The starting design is an antibody Fv aimed at a DUF4115 domain-containing protein from Chromobacteriaceae. All structures and binding outcomes here come from computation, not measurement.

Target: MADAASGHIQLNAQQAAWISVIDATGKKLQYGTLEAGSSKELTGTPPFQLKIGNAAQVQLSFNGQPVALTDKIRGTTAKIELK

Starting design: VH: EVQLQQSGPELVQPGASVKISCKTSGYTFTIKDMHWVKQSHGKSLEWIGGISTANGEASYKQSFKDKATLTVDKSSSTAYMELNSLTSEDSAVYYCATFNFLYWGQGTLVTVSA VL: DILLTQSPAILSVSPGERVSFSCRASQSVSNDLHWFQQRINGSPRLLIEYTKALQSGIPSRFSGSGSGTDFTLTINSVESEDIADYYCQQDYSDPVTFGSGTKLEIK

Here is the predicted structure of the unmutated complex.
């Protein structure tokens, strides 16, 4: 079988945010604090498991498309799977 | 270095209340929610609830909604759990945990005895 | 609530042996299954997130596998420092729940 296609994630943190991004192989593509005003681009194997602290201050795109976090926020943390 | 320092052990009578503190250091208090977990003697871990450290909104496991009240104090970077109407069933070690259960406090033993 | 059943309750093995811990969920939790170690008088310690993602500082002899409802934690060659209770946890569906635990004993 062919491997799953790669996925591309972009994160922009307006304020400091602790972010965890783990891909299907268990690789931690991001695991730590993004500083205020920083951005990060990640490539890995879908599905991805994301936990985003301070989520109201983070913008997320997947494969070039904005992903809304508002409906996924509980407390300060958004939890989302990207396929 | 992230640290969660809990208040000391409590020996209380049935019907009383107790308030456990969890003081944090080594990170910005408001970036991660705080969770509370009960571990009864020789038993598994039971999630009590969680609280947004940014806005103070709490959620609870249904069985704890009338037992536990979670609060935070941003100015001291401290989370609190109050347990009311204590019975012997509430005797346990109680933990605070953050960063999705990556960091844990040392636990607070609550003993309820007549 | 999602029930996590761990088996067996006690594992008793010799140093150097391979050991596996079983965790079965009452319904699918996808890969949102995590493993914790708790030594006597200690706080729980996160070992593995999302089935197989090893935490920093955890020895490579620990590994995880499974999906859906059946999950396994494996220690490839048990060491004396591994004496502890081991718990699985799901965070797929509210409320967060933990398994019943497996105690590892070393002969």
């Amino acid at each position: 079988m062919a491997d799953a296609a790669s996925g591309h994630i972009q994160l922009n943190a307006q304020q400091a945010a602790w972010i965890s991004v783990i891909d299907a192989t268990g690789k931690k593509l991001q695991y730590g604090t993004l500083e205020a005003g920083s951005s990060k681009e990640l490539t890995g194997t879908p599905p991805f498991q994301l936990k985003i602290g301070n989520a109201a201050q983070v913008q997320l795109s997947f494969n070039g498309q904005p992903v809304a976090l508002t409906d996924k926020i509980r407390g300060t943390t958004a939890k989302i799977e990207l396929k | 270095e992230v640290q969660l320092q809990q208040s000391g052990p409590e020996l209380v009578q049935p019907g009383a209340s107790v308030k456990i503190s969890c003081k944090t250091s080594g990170y910005t208090f408001t970036i991660k929610d705080m969770h509370w977990v009960k571990q009864s003697h020789g038993k598994s871990l039971e999630w009590i609830g969680g609280i947004s450290t940014a806005n103070g909104e709490a959620s609870y496991k249904q069985s704890f909604k009338d037992k536990a009240t979670l609060t935070v104090d941003k100015s001291s970077s401290t989370a609190y759990m109050e347990l009311n109407s204590l019975t012997s069933e509430d005797s346990a070690v109680y933990y605070c945990a953050t960063f999705n259960f990556l960091y844990w406090g040392q636990g607070t033993l609550v003993t309820v005895s007549a | 609530d999602i029930l996590l059943t761990q088996s067996p309750a006690i594992l008793s093995v010799s140093p150097g042996e391979r050991v596996s811990f079983s965790c079965r969920a009452s319904q699918s939790v996808s890969n949102d299954l995590h493993w914790f170690q708790q030594r006597i008088n200690g706080s729980p310690r996160l070992l593995i997130e999302y089935t197989k993602a090893l935490q920093s500082g955890i020895p490579s002899r620990f590994s995880g596998s499974g999906s859906g409802t059946d999950f396994t934690l494996t220690i490839n060659s048990v060491e004396s420092e591994d004496i502890a209770d081991y718990y699985c946890q799901q965070d797929y569906s509210d409320p967060v729940t933990f398994g019943s635990g497996t105690k590892l004993e070393i002969k």

Antibody residues are marked VH or VL and numbered sequentially along each chain; unmarked residues are the target's. VH sits against Trp18 and the loop around Thr76. VL covers Ile22 and Tyr31 and forms salt bridges with Lys51, Arg74 and Lys79.

## Step 1: VH 30, 33 and 59

We begin with VH Thr30→Ser, Asp33→Ser and Ser59→Leu. Of these, only VH Asp33 has steady contacts, hydrogen bonding to Thr76 and Thr77. With all three applied, binding should weaken. The variant cannot be placed reliably. Losing the aspartate is a plausible cause, though it is not isolated.

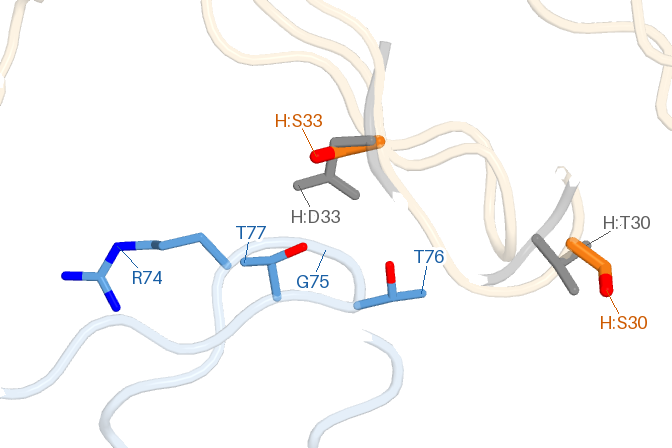
VH Asp33→Ser and Thr30→Ser near Arg74 to Thr77, with old side chains gray, new ones orange and target residues blue. Only one of the repeated predictions is pictured each time, with dashes for its possible hydrogen bonds; the description keeps to bonds found in a majority of the models.

## Step 2: VH 31

VH Ile31→Arg replaces a residue that grazes Ala16, Trp18, Thr33, Gly53 and Asn54. The mutation is predicted to weaken the interaction. No dependable pose emerges; a long, charged side chain may suit this uncharged patch poorly.

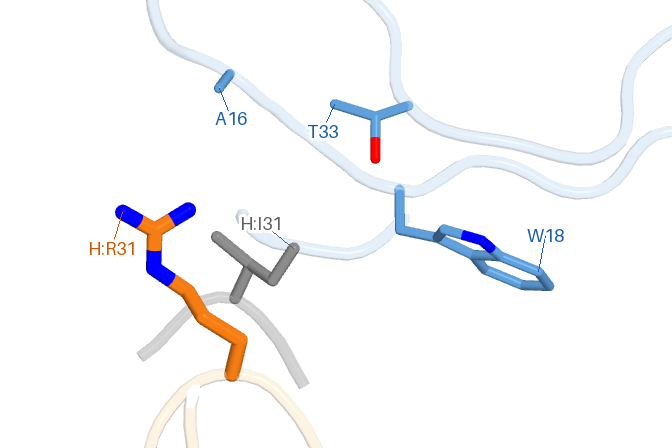
VH Ile31→Arg near Ala16, Trp18 and Thr33.

## Step 3: VH 52 and 100, VL 52

Next come VH Ser52→Lys, VH Asn100→Thr and VL Lys52→Ser. The old residues touch Gly75, Lys51 and the Ala24–Thr25 loop, respectively. Against the baseline, the variant ranks far lower for predicted binding. Its position on the target is uncertain, and no single mutation can be blamed.

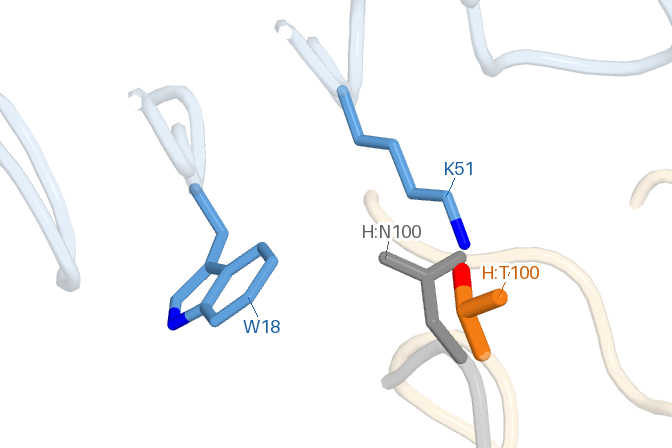
VH Asn100→Thr near Trp18 and Lys51, overlaid on the baseline pose.

## Step 4: VH 99

VH Phe99→Ile swaps out a ring that rests on Trp18. With this mutation, binding should strengthen, and it becomes the baseline. Isoleucine still meets Trp18, while VH Ile31 gains contact with Ala17, VH Lys32 bonds to Thr77 and VH Asp33 nestles against Thr76. The smaller side chain may let CDR-H1 settle closer in this setting.

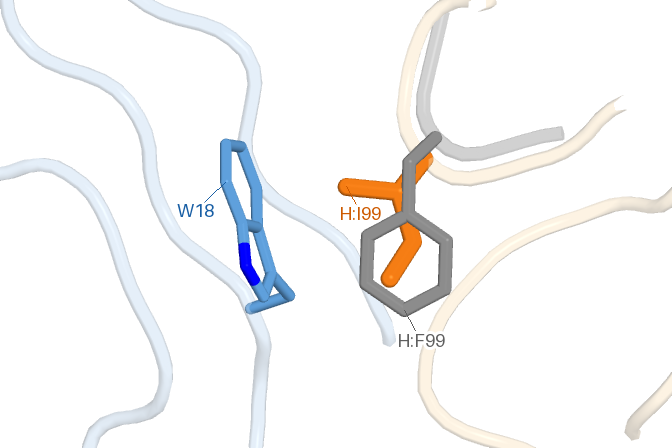
VH Phe99→Ile beside Trp18.

## Step 5: VH 100

VH Asn100→Ser shortens a residue lying against Lys51. In the model, this leaves binding about where it was, so the baseline stays. Serine keeps that contact, suggesting the amide is dispensable. Elsewhere, VH Asp33 gains a bond to Thr77 and VL Tyr50 loses touch with Ile22.

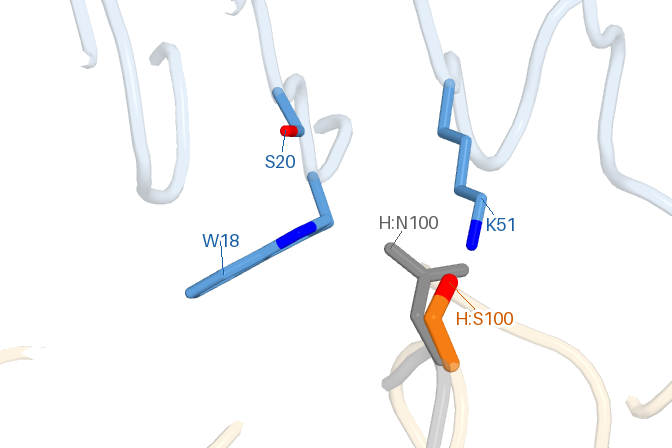
VH Asn100→Ser near Trp18, Ser20 and Lys51.

## Step 6: VH 33

VH Asp33→Pro replaces a residue that touches Gly75 and hydrogen bonds to Thr76 through both side chain and backbone. The variant falls far below the baseline in predicted binding. Proline merely leans on Thr77, and the neighboring VH Ile31 and Lys32 lose contacts. With neither a carboxylate nor a backbone NH, it probably cannot hold this loop.

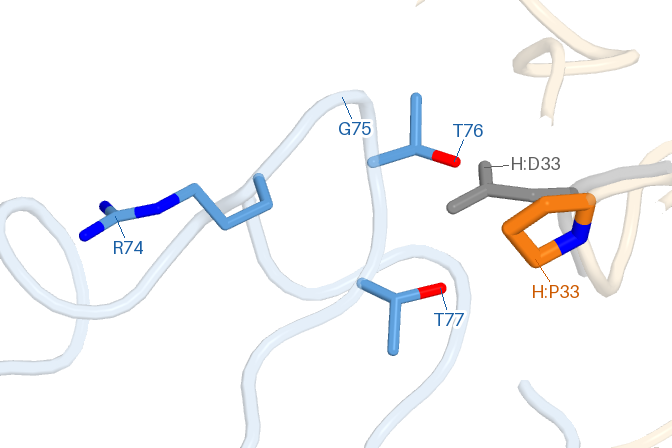
VH Asp33→Pro beside Arg74 to Thr77.

## Step 7: VL 49 and 92

VL Glu49→Gln comes with VL Tyr92→Asn. The glutamate, a framework residue, touches Ile22, bonds to Tyr31 and forms a salt bridge with Lys28; the tyrosine just brushes Lys79. Together, the mutations should weaken binding sharply. The pose becomes unreliable. Removing the charge facing Lys28 is a likely contributor, but the tyrosine could matter too.

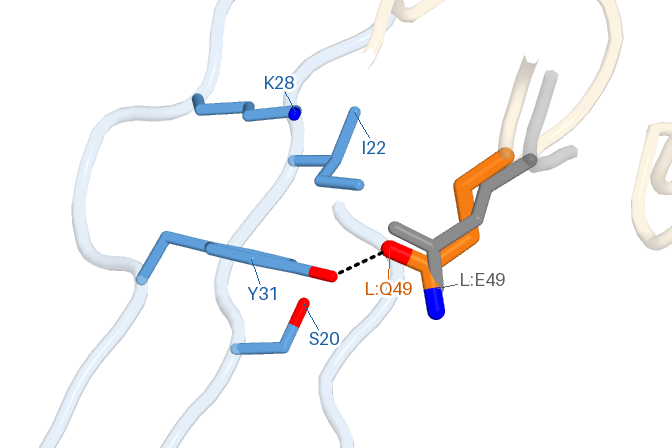
VL Glu49→Gln near Ser20, Ile22, Lys28 and Tyr31.

## Step 8: VH 31 and 32

This step pairs VH Ile31→Met with VH Lys32→Phe. The isoleucine lies along Ala16, Ala17 and Trp18; the lysine touches Trp18 and bonds to Thr77. The pair is predicted to strengthen the interaction and is carried forward.

Methionine touches Ala16 and makes a backbone hydrogen bond with Asn54. Phenylalanine spreads over Trp18, Gly53 and Thr77, and VH Ser52 gains a bond to Thr76. Nonpolar cover may suit Trp18 better than a charge does, though the credit is shared.

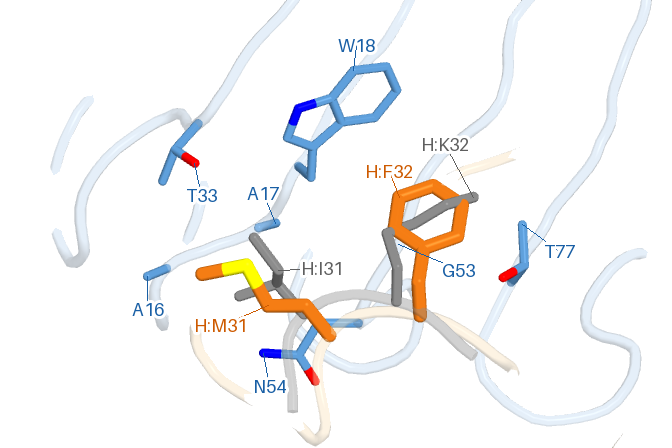
VH Ile31→Met and Lys32→Phe near Ala16, Trp18, Gly53, Asn54 and Thr77.

## Step 9: VL 32

VL Asp32→Pro removes a salt-bridge partner of Lys79. Compared with the baseline, predicted binding is much poorer. The model finds no convincing placement. Proline both erases the charge and constrains CDR-L1, and either could be responsible.

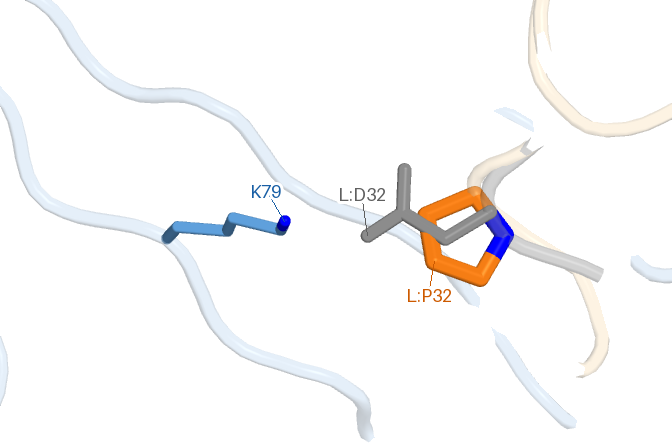
VL Asp32→Pro near Lys79, overlaid on the baseline pose.

## Step 10: VH 32

VH Phe32→Leu replaces the ring spanning Trp18, Gly53 and Thr77. Binding should strengthen with this mutation, which joins the baseline. Leucine keeps only the Trp18 contact, while VH Asp33 bonds to Thr77. Less bulk may give the aspartate room, so touching more of the target is not always an advantage.

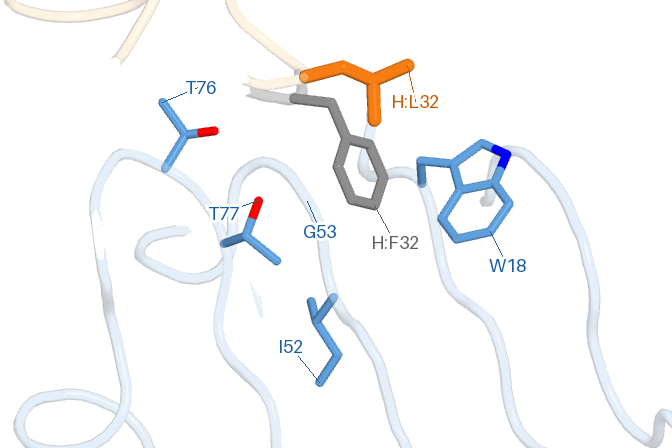
VH Phe32→Leu near Trp18, Gly53, Thr76 and Thr77.

## Step 11: VL 55

VL Gln55→Tyr changes a residue that hydrogen bonds to Lys28 and Tyr31. The expected effect is a much weaker interaction. Tyrosine still rests on Tyr31 but makes neither bond, suggesting that ring contact cannot replace a well-placed amide.

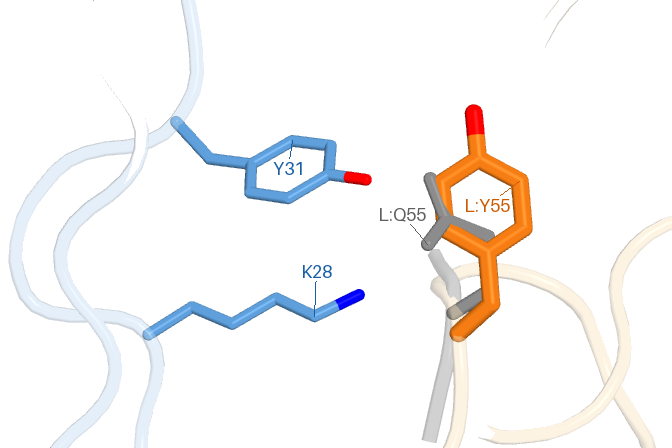
VL Gln55→Tyr beside Lys28 and Tyr31.

## Step 12: VL 49

VL Glu49→Trp replaces the acid that pairs with Lys28 and bonds to Tyr31. The variant ranks well below the baseline in computed binding, a large drop. Tryptophan touches Trp18, Ile22 and Tyr31 and bonds to Ser20, but the glutamate's polar links vanish, as does the VL Gln55 bond to Lys28. As in step 7, Lys28 seems to need an acidic partner.

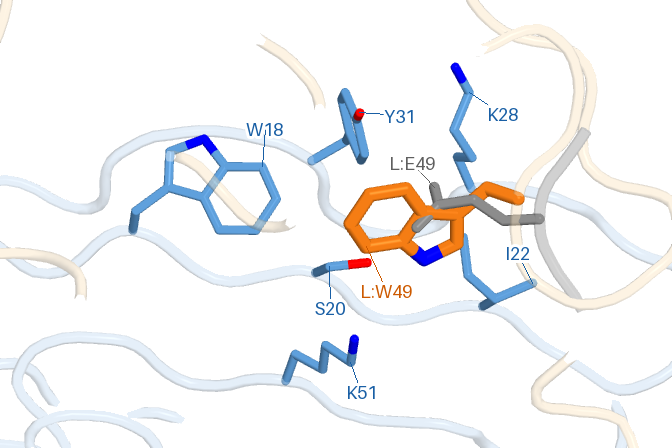
VL Glu49→Trp among Trp18, Ser20, Ile22, Lys28 and Tyr31.

## Step 13: VH 99 and 100, VL 32

Here VH Ile99→Phe, a reversion, accompanies VH Asn100→Glu and VL Asp32→Glu. The old residues meet Trp18, Lys51 and Lys79, respectively. With these applied, binding should strengthen, and all three are kept.

VH Phe99 rests on Trp18, VH Glu100 touches Lys51 and Thr77, and VL Glu32 preserves the Lys79 salt bridge. Extra negative charge near the lysines may help, although VH Glu100 shows no salt bridge. Whether phenylalanine now helps or is simply tolerated is unresolved.

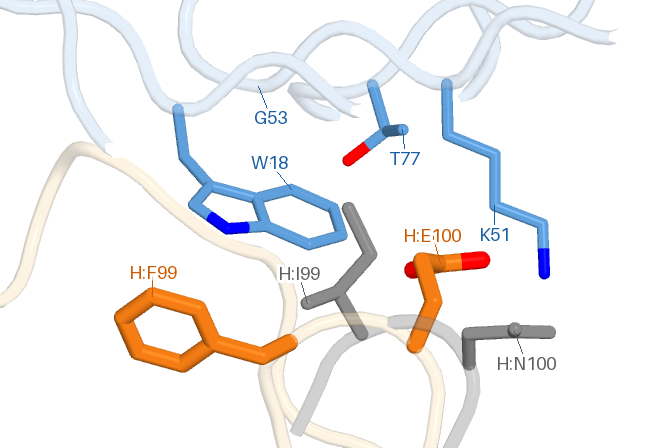
VH Asn100→Glu and Ile99→Phe near Trp18, Lys51, Gly53 and Thr77.

## Step 14: VH 33 and 53, VL 50

The mutations are VH Asp33→Asn, VH Thr53→Asn and VL Tyr50→Ala. The aspartate bonds to Thr76 and Thr77, the threonine skims Thr76, and the tyrosine covers Ile22, Gln49 and Lys51. The combination is predicted to weaken the interaction greatly.

VH Asn33 loses the hydrogen bonds, VH Asn53 has no lasting contact, and VL Ala50 reaches only Ile22. VH Met31 also sheds contacts. A new salt bridge from VL Glu49 to Lys51 apparently cannot offset these losses.

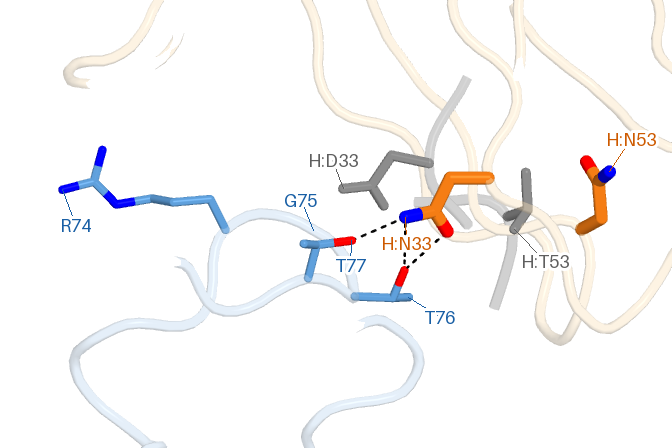
VH Asp33→Asn and Thr53→Asn near Arg74 to Thr77.

## Step 15: VH 31

VH Met31→Ile reverts a residue that now touches Ala16, Ala17, Trp18 and Thr33 and bonds to the Asn54 backbone. The variant ranks about level with the baseline for predicted binding, so methionine stays. Isoleucine contacts only Asn54 but keeps the backbone bond, which may matter more than methionine's reach.

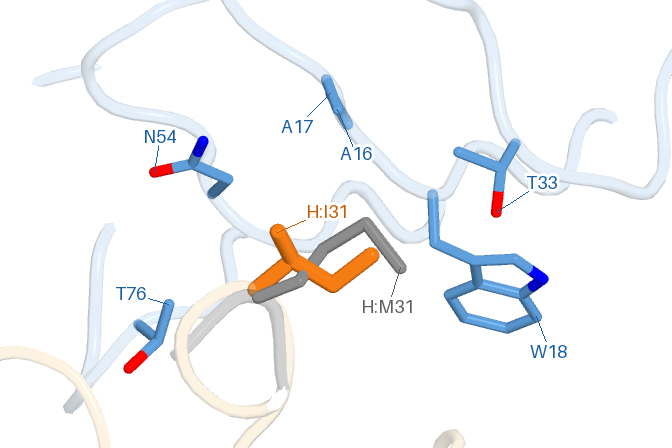
VH Met31→Ile near Ala16, Trp18, Thr33 and Asn54.

## Step 16: VH 99, VL 30

VH Phe99→Leu comes with VL Ser30→Asn. The phenylalanine sits on Trp18, and the serine lightly touches Glu81. With both applied, binding should weaken. Leucine still meets Trp18 and asparagine bonds to Glu81, but VH Met31 loses Thr33 and VH Glu100 loses Thr77. Those losses may outweigh the new bond; neither mutation is isolated.

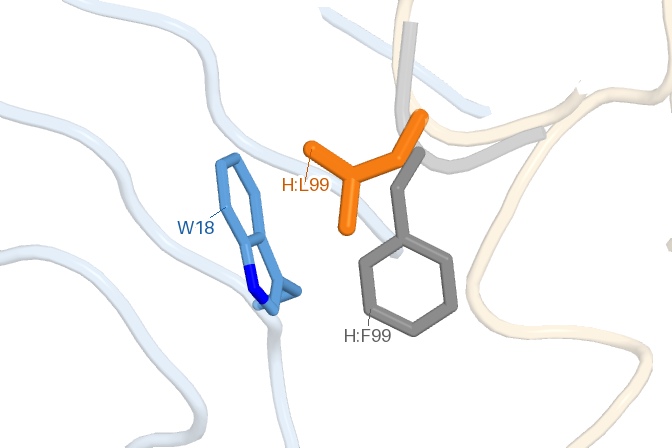
VH Phe99→Leu beside Trp18.

## What the target wants

The best design comes from step 13, with a confidently modelled interface and far stronger predicted binding than the start. It carries VH Ile31→Met, Lys32→Leu and Asn100→Glu, plus VL Asp32→Glu.

Final design: VH: EVQLQQSGPELVQPGASVKISCKTSGYTFTMLDMHWVKQSHGKSLEWIGGISTANGEASYKQSFKDKATLTVDKSSSTAYMELNSLTSEDSAVYYCATFEFLYWGQGTLVTVSA VL: DILLTQSPAILSVSPGERVSFSCRASQSVSNELHWFQQRINGSPRLLIEYTKALQSGIPSRFSGSGSGTDFTLTINSVESEDIADYYCQQDYSDPVTFGSGTKLEIK

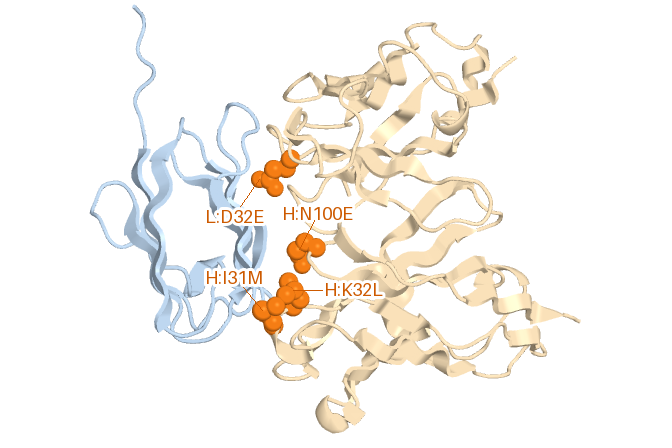
The final complex, target pale blue and binder pale orange, with side chains that differ from the start as orange spheres.

The predictions favor nonpolar side chains around Trp18: methionine or isoleucine at VH 31, leucine at VH 32, and isoleucine or phenylalanine at VH 99, depending on its surroundings. At the Thr76 loop they favor VH Asp33, as every variant replacing it fares worse.

The basic residues appear to want acids: VL Glu49 for Lys28 and an acid at VL 32 for Lys79. VL Asp91 and Asp94 also form salt bridges but go untested. VL Gln55 supplies hydrogen bonds to Lys28 and Tyr31. VL Tyr50 and VH Glu100 both lie against Lys51, though their individual worth is unsettled.

The predictions argue against arginine at VH 31, proline at VH 33 or VL 32, and trading the polar bonds at VL 49 or 55 for aromatic bulk.